The target was a putative restriction endonuclease domain-containing protein from Oscillatoriales.

Target sequence: MSLHFARLKTIEKRQQYEQRGIREYWIVDPQARVVMLMVLVNGSYQATEFTGNQQIISRTFPELKLTAEQVLEAA

Starting nanobody, numbered sequentially along the chain: QVQLVESGGGLVQAGGSLRLSCAASGYTDRILLMGWFRQAPGKEREGVAAMLIRNGTTLYADSVKGRFTISRDKGKNTVYLQMDSLKPEDTATYYCAAMEFGDYDGGEPQWGQGTQVTVSS

The predicted pose of the binder on its target:
């Protein structure tokens, strides 16, 4: 799947999730080595990228100290 | 999608133990993480313990470290929560959760129906 096609698919998914009111979702990209958290704020998503040893800041489970590297190595 | 079925809840006295089970079925090969959350009345749902399924890494909330243990069967589709040294503040509905990995379907966790744990003093 080309990089351009993947970016288009991500935009379409974001719009669908906004309409459904999904509060938080994750995009796990093993090729780019990035975990992106999309958090719904005032009707639109704000994106935060996590890489390496950065702790993922998630509203879903803030009590669990999970790093981007742990997620990517398990992906 | 993944279907989750919890079992093992009940009533126990403080200091006692319970073991929860969560069986996953359906589309399980994309599961990234399985874990346990809990919610007491009037409180927000909080994460308790989780496992990254493919490599077995475990994670615990500070409030349960040393008392609770997450584990799995060899099939990787059933996780357990061994809860020891239970306290009244552990009283809650416990939910199994699974998070799938994937480009665009890794939204909210899939949730079980929940199982009640009540710890009496």
């Amino acid at each position: 799947m080309s990089l351009h096609f993947a970016r288009l698919k991500t935009i379409e998914k974001r719009q669908q999730y906004e309409q459904r009111g999904i509060r938080e979702y994750w995009i796990v990209d093993p090729q780019a080595r990035v975990v992106m958290l999309m958090v719904l704020v005032n009707g639109s998503y704000q994106a935060t990228e996590f890489t390496g040893n950065q702790q993922i800041i998630s509203r879903t489970f803030p009590e669990l100290k999970l790093t981007a590297e742990q997620v990517l190595e398990a992906a | 999608q993944v279907q989750l079925v919890e079992s093992g809840g009940g009533l126990v006295q403080a200091g006692g133990s319970l073991r929860l089970s969560c069986a996953a079925s359906g589309y399980t090969d994309r599961i990234l993480l399985m874990g346990w959350f809990r919610q007491a009345p009037g409180k927000e749902r909080e994460g308790v313990a989780a496992m990254l399924i493919r490599n077995g890494t475990t994670l615990y909330a500070d409030s349960v470290k040393g008392r609770f243990t997450i584990s799995r069967d060899k099939g990787k589709n059933t996780v357990y929560l061994q809860m020891d040294s239970l306290k009244p503040e552990d009283t809650a509905t416990y939910y199994c959760a699974a998070m799938e990995f994937g480009d665009y379907d890794g939204g909210e966790p899939q949730w079980g129906q929940g199982t009640q744990v009540t710890v009496s003093s």

All structures and binding outcomes here were computed from models of the complex, not measured.

Computationally, the binder carrying Met99Leu and Phe101Leu in CDR3 compared favorably with the starting design. Leu99 kept methionine's contacts with target Trp26 and Phe61, while Leu101 still met target Ala75 and added Val28. Branched aliphatic side chains probably fitted this hydrophobic surface better, and the pair became the running best.

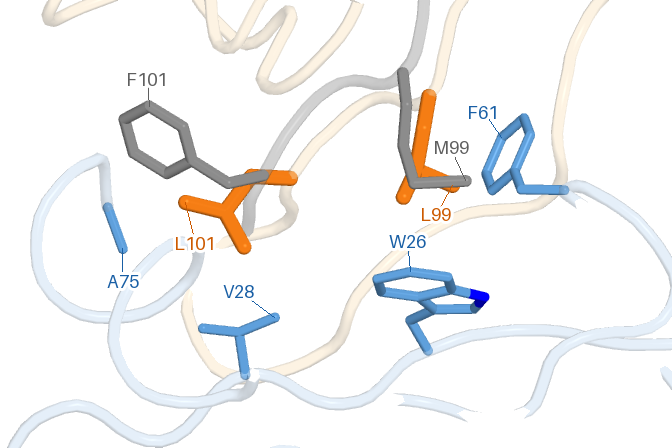
Met99Leu and Phe101Leu beside target Trp26, Val28, Phe61 and Ala75, with old side chains gray, new ones orange and target residues blue. Each close-up shows one of several predicted models, with close polar atoms joined by dashes; some don't hold up in repeat predictions, and the text doesn't count them.

Arg54Ser, Ala97Ser and Leu99Val, placed in the running best, shifted predicted binding unfavorably. Ser54 in CDR2 gained a hydrogen bond to the backbone of target Ala74, but Ser97 lost alanine's faint contact with target Phe61, and the shorter Val99 no longer reached target Trp26. The thinner hydrophobic cover may have outweighed the new bond.

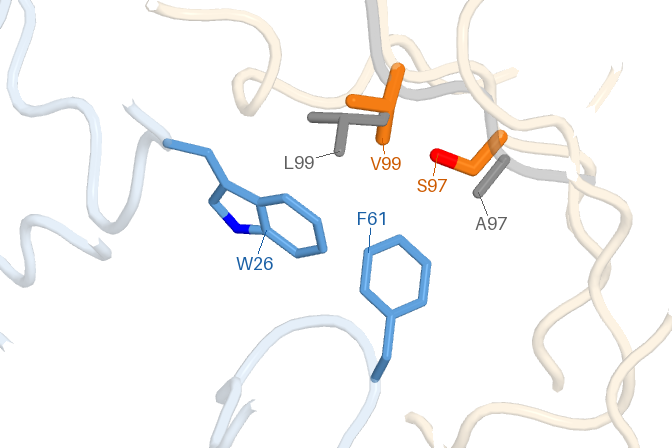
Leu99Val and Ala97Ser near target Trp26 and Phe61.

For modelled binding, Leu52Phe, Leu59Val and Leu99Ile were together inconsequential. In CDR2, Phe52 added target Val71 and Val59 added target Leu64, while Ile99 held target Phe61 but lost Trp26. These sites seemed tolerant of some hydrophobic reshuffling.

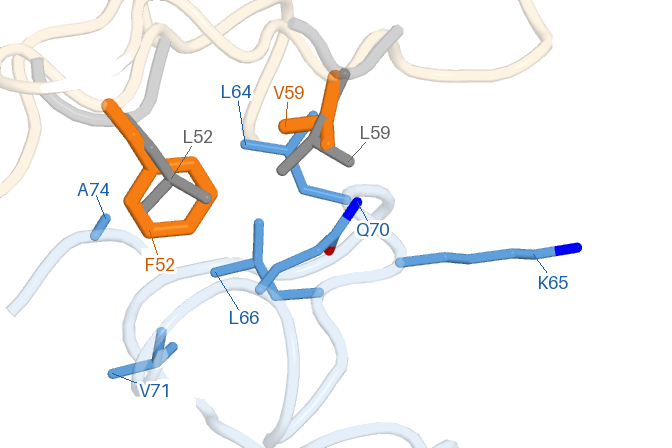
Leu52Phe and Leu59Val with target Leu64, Leu66, Gln70, Val71 and Ala74.

With Leu59Thr, Leu99Phe and Leu101Ile, the binder was predicted to hold the target much as the running best did. Thr59 stayed against target Leu66 and hydrogen-bonded to the target's Lys65 backbone. Phe99 traded target Trp26 for Thr60 while keeping Phe61, and Ile101 reproduced leucine's contacts.

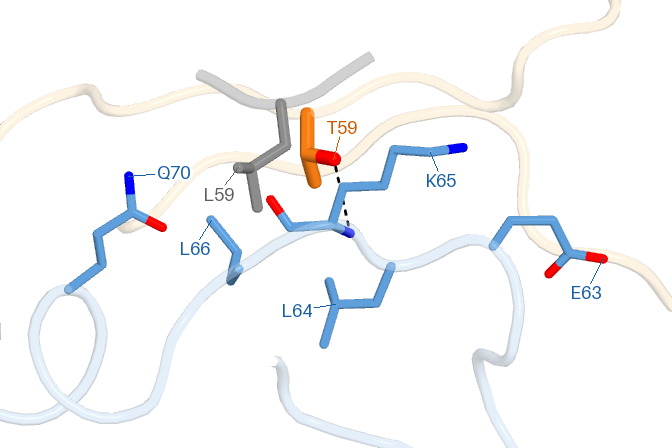
Leu59Thr beside target Leu64, Lys65 and Leu66.

The Ala97Tyr, Leu101Phe and Pro109Arg mutant looked like a large setback in the model. The binder shifted, with Tyr97 taking up target Phe61 as framework Phe37 lost it, and Phe101 gave up target Val28. Where proline had rested on target Thr60 and Phe61, Arg109 sat near target Arg20, a likely source of repulsion.

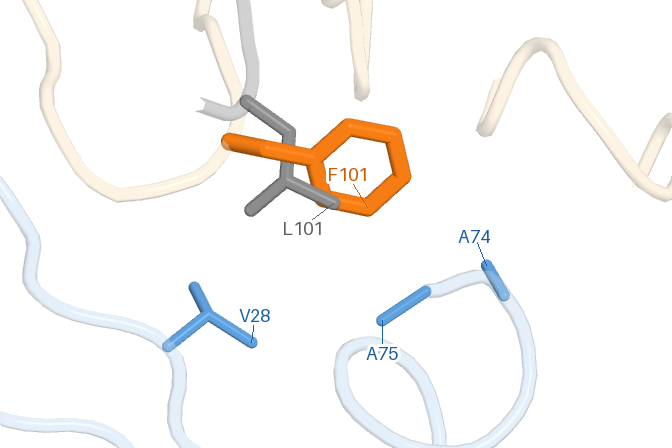
Leu101Phe near target Val28, Ala74 and Ala75.

The Tyr104Asp, Asp105Tyr and Pro109Ala variant was expected to bind about as well as the running best. Asp104 exchanged contact with target Thr10 for a salt bridge to Lys13, and Tyr105 made a backbone hydrogen bond with target Val28. Perhaps offsetting this, Ala109 lost target Thr60 and Leu99 lost target Phe61.

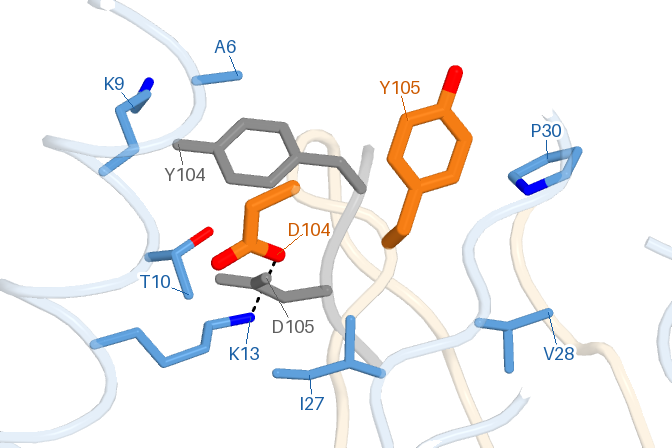
Asp105Tyr and Tyr104Asp with target Thr10, Lys13, Val28 and Pro30.

Computationally, the binder carrying Leu33Trp, Arg54Val and Asp105Ser fared far worse than the running best. All three original residues had only grazed the target, and the mutant could not be placed reliably, so no new contacts explained the result. Crowding by tryptophan in CDR1 was one possibility.

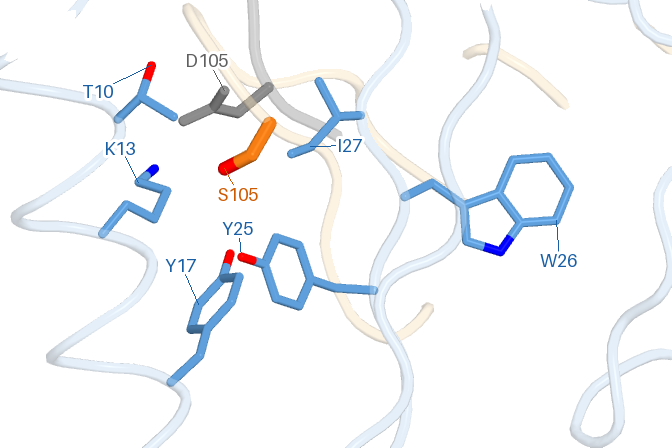
Asp105Ser with target Lys13, Tyr25, Trp26 and Ile27.

Introducing Leu52Ile, Tyr104Leu and Asp105Ile moved predicted binding the wrong way. Leu104 formed a backbone hydrogen bond with target Val28, and Ile105 settled against target Lys13 and Tyr25. However, Ile52 lost target Ala74 and the binder's Glu108 lost its salt bridge to target Arg20, which may have cost more.

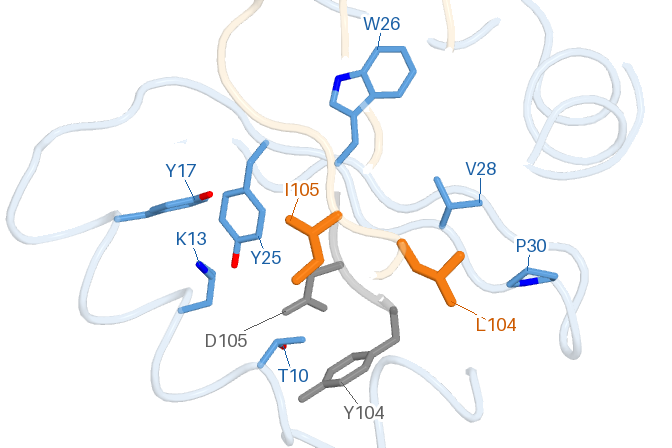
Asp105Ile and Tyr104Leu with target Lys13, Tyr25, Val28 and Pro30.

For modelled binding, Tyr104Asp, Asp105Tyr and Gly106Ile were beneficial, and all three joined the running best. Asp104 and Ile106 made backbone hydrogen bonds with target Val28 and Trp26 respectively, pairing CDR3 with the target's strand. Ile106 also covered both residues, which glycine had only brushed, while Tyr105 lay against target Lys13, Tyr25 and Ile27 and hydrogen-bonded to Thr10. The first two mutations had been neutral alongside Pro109Ala, suggesting that adding Ile106, keeping Pro109, or both made the difference.

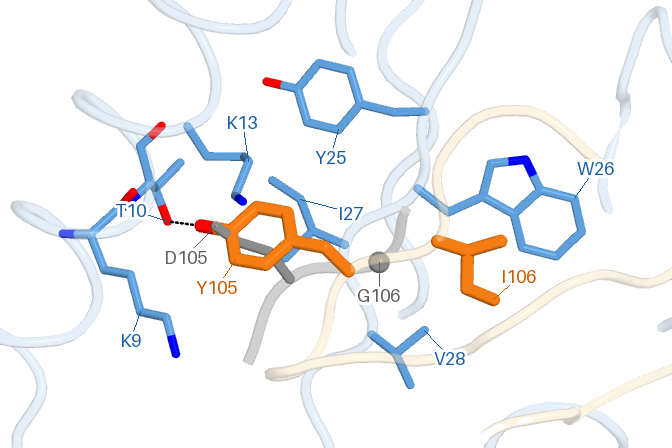
Asp105Tyr and Gly106Ile with target Thr10, Lys13 and Tyr25 through Val28.

With Leu33Ile and Thr57Leu, predicted binding matched the running best. Ile33 remained at the fringe of target Leu66. Leu57 in CDR2 made fuller contact with target Gln70 than threonine had, apparently without much benefit.

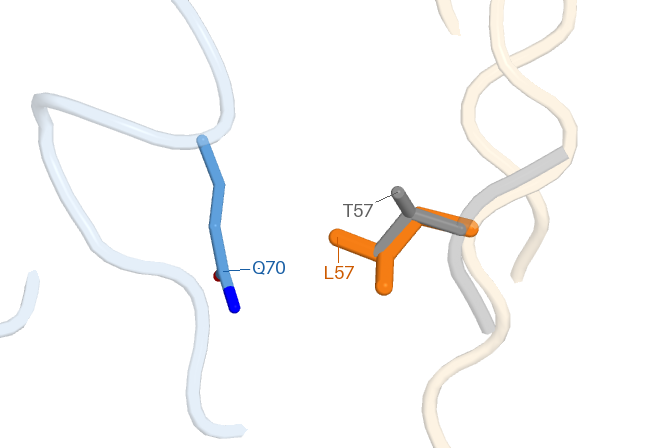
Thr57Leu beside target Gln70.

The Arg54Asn, Leu99Ser and Ile106Leu mutant looked like a step backward in the calculations. Asn54 hydrogen-bonded to the backbone of target Ala74, but the small, polar Ser99 scarcely reached target Phe61. Leu106 kept its backbone bond to target Trp26 yet lost Val28, so reduced hydrophobic packing was again the likely cost.

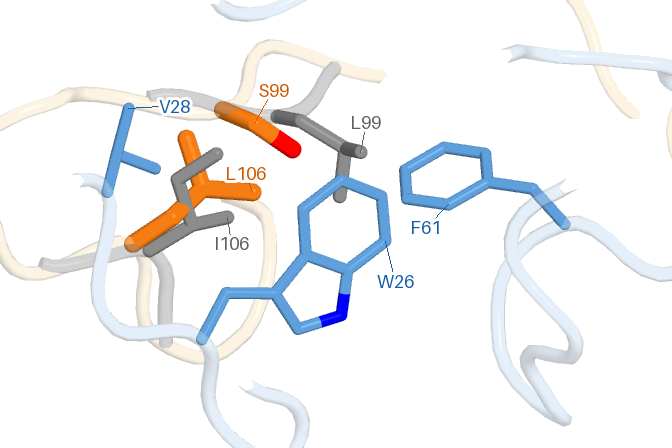
Ile106Leu and Leu99Ser with target Trp26, Val28 and Phe61.

The Leu59Gln, Asp103Thr and Gly107Arg variant was predicted to bind far less avidly than the running best. Gln59 added target Leu64 and Lys65, and Arg107 made a backbone bond with target Trp26, but Thr103 gave up aspartate's salt bridge to target Lys9. The binder shifted, bringing its own Lys65 near the target's Lys65 and taking Tyr105 off target Thr10 and Lys13. A poorer charge match may have contributed.

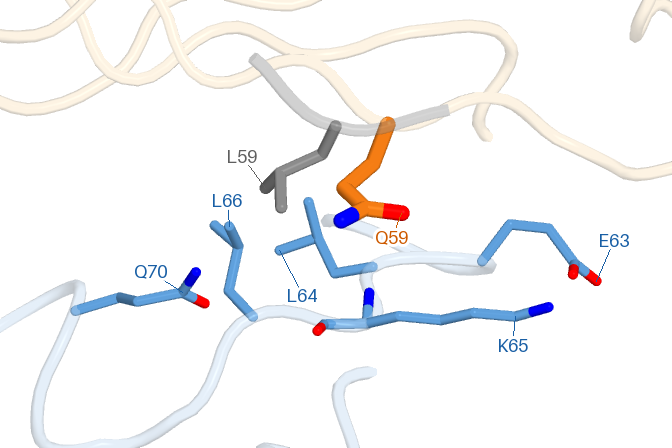
Leu59Gln beside target Leu64, Lys65 and Leu66.

Computationally, the binder carrying Leu99Gly, Leu101Pro and Tyr105Arg compared very unfavorably with the running best. Gly99 and Pro101 abandoned the leucines' contacts with target Phe61, Val28 and Ala75. Arg105 met target Tyr17 but approached the like-charged Arg20, and Ile106 lost its backbone bond to target Trp26. Packing and charge both appeared to suffer.

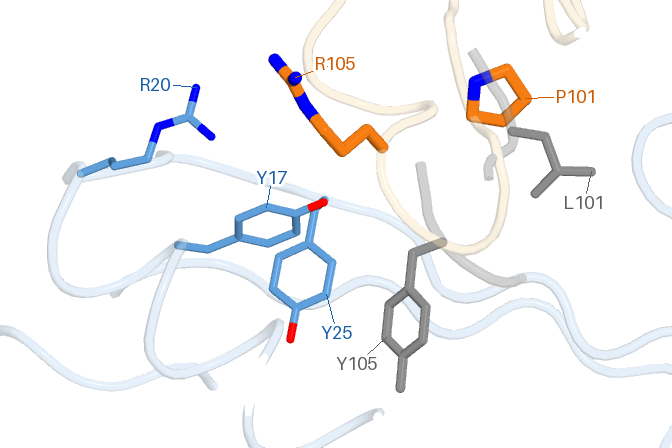
Tyr105Arg and Leu101Pro with target Tyr17, Arg20 and Tyr25, the old binder laid onto the new pose.

Asp29Ser and Gly107Ala, placed in the running best, left predicted binding where it was. Position 29 in CDR1 stayed clear of the target. Ala107 gained a backbone bond with target Trp26 as Asp104 lost its bond with target Val28, plausibly an even trade.

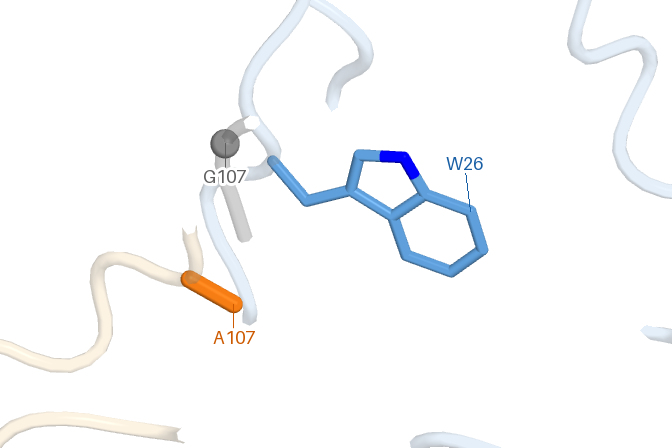
Gly107Ala near target Trp26, the old binder laid onto the new pose.

For modelled binding, Gly107Ala and Glu108Thr made little difference. The binder shifted, with Thr108 meeting target Tyr17 and Tyr25 where glutamate had met Ile22. Ala107 again bonded to target Trp26, and Tyr105 took over the backbone bond to target Val28, suggesting that the loop could pair with the strand in more than one register.

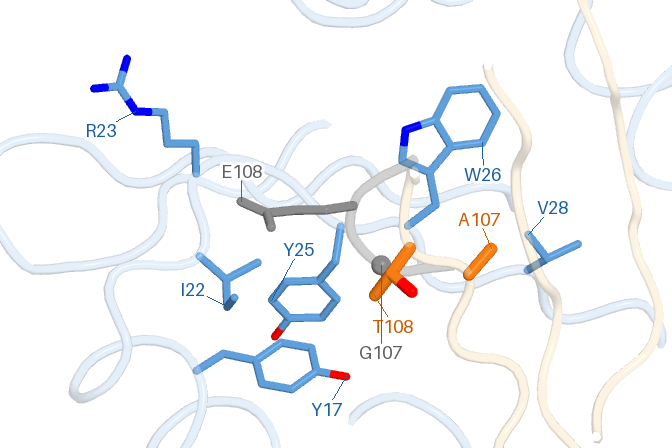
Glu108Thr and Gly107Ala with target Tyr17, Ile22, Tyr25 and Trp26.

With Asp29Ser, Thr57Leu and Gly102Asp, the binder was predicted to grip the target more tightly, and it became the running best. Asp102 formed a salt bridge with target Lys13 where glycine had made no lasting contact. Leu57 leaned on target Gln70, and Ser29 remained outside the interface. Since those two had appeared in neutral steps, Asp102 was the likeliest contributor, though it was never tried alone.

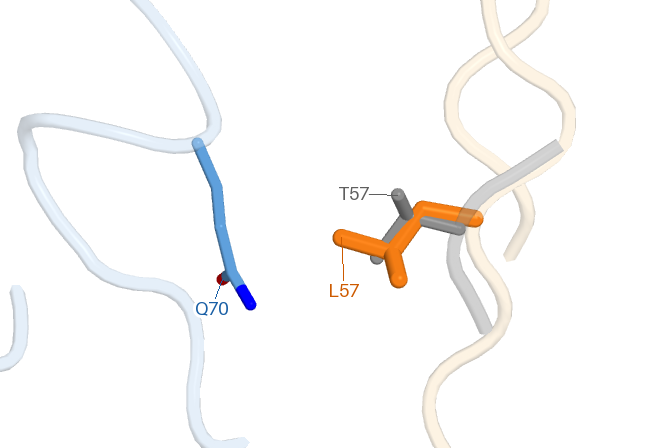
Thr57Leu against target Gln70.

The Leu52His, Leu57Gln and Asp103Tyr mutant looked much weaker in the model. His52 lost target Leu66 and Gln57 drew back from target Gln70, so these more polar residues probably weakened the CDR2 packing. Tyr103 touched target Met1 and Lys9, but removed a negative charge near that lysine.

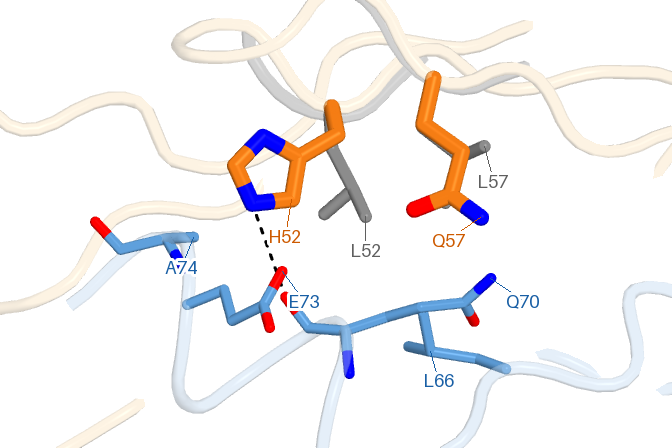
Leu52His and Leu57Gln with target Leu66, Gln70 and Ala74.

The Leu33Ile and Asp103Pro variant was expected to bind about as avidly as the running best. Ile33 traded target Phe61 for Trp26, and Pro103 gave up only a marginal contact with target Lys9. Aspartate at 103 thus seemed dispensable in this background.

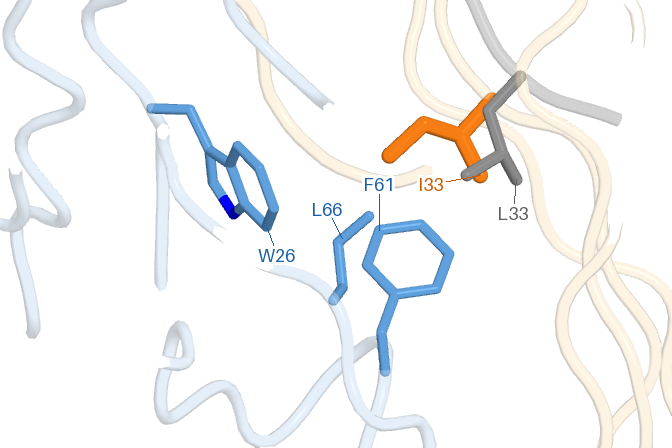
Leu33Ile near target Trp26, Phe61 and Leu66.

The best design overall carried Asp29Ser, Thr57Leu, Met99Leu, Phe101Leu, Gly102Asp, Tyr104Asp, Asp105Tyr and Gly106Ile. It was predicted to bind far better than the starting nanobody, with a confidently modelled interface.

Final sequence: QVQLVESGGGLVQAGGSLRLSCAASGYTSRILLMGWFRQAPGKEREGVAAMLIRNGLTLYADSVKGRFTISRDKGKNTVYLQMDSLKPEDTATYYCAALELDDDYIGEPQWGQGTQVTVSS

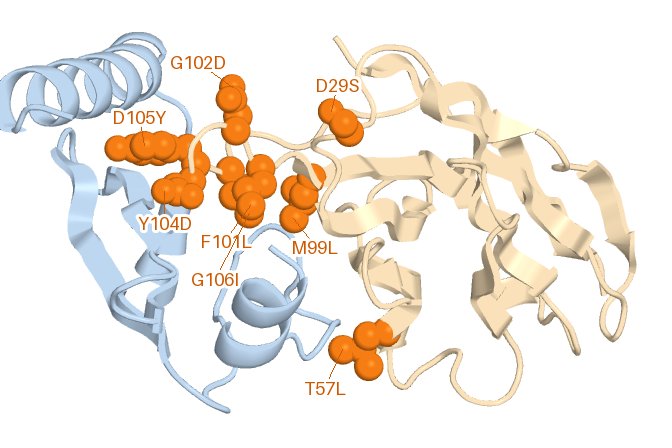
The whole final complex, with the target pale blue, the binder pale orange and the side chains that differ from the start as orange spheres.

The predictions favored a CDR3 that paired its backbone with target Trp26 and Val28 and surrounded that pairing with hydrophobic side chains. That meant isoleucine at binder position 106, leucine or isoleucine at 101 against target Val28 and Ala75, and a sizeable hydrophobic residue at 99 against target Phe61. Tyrosine at 105 filled the space between target Lys13, Tyr17, Tyr25 and Ile27, and aspartate at 102 complemented Lys13. In CDR2, leucine or phenylalanine at 52 suited target Leu66, Gln70 and Ala74, supported by leucines at 57 and 59. From the framework, Phe37 covered target Thr60 and Phe61, and Asp62 paired with target Lys65.

The models disfavored variants with small residues at 99, histidine at 52, or arginine in the 105 to 109 stretch, notably near target Arg20. New hydrogen bonds from position 54 did not rescue designs that had lost hydrophobic packing. Because every step combined mutations, these preferences remained inferences rather than isolated effects.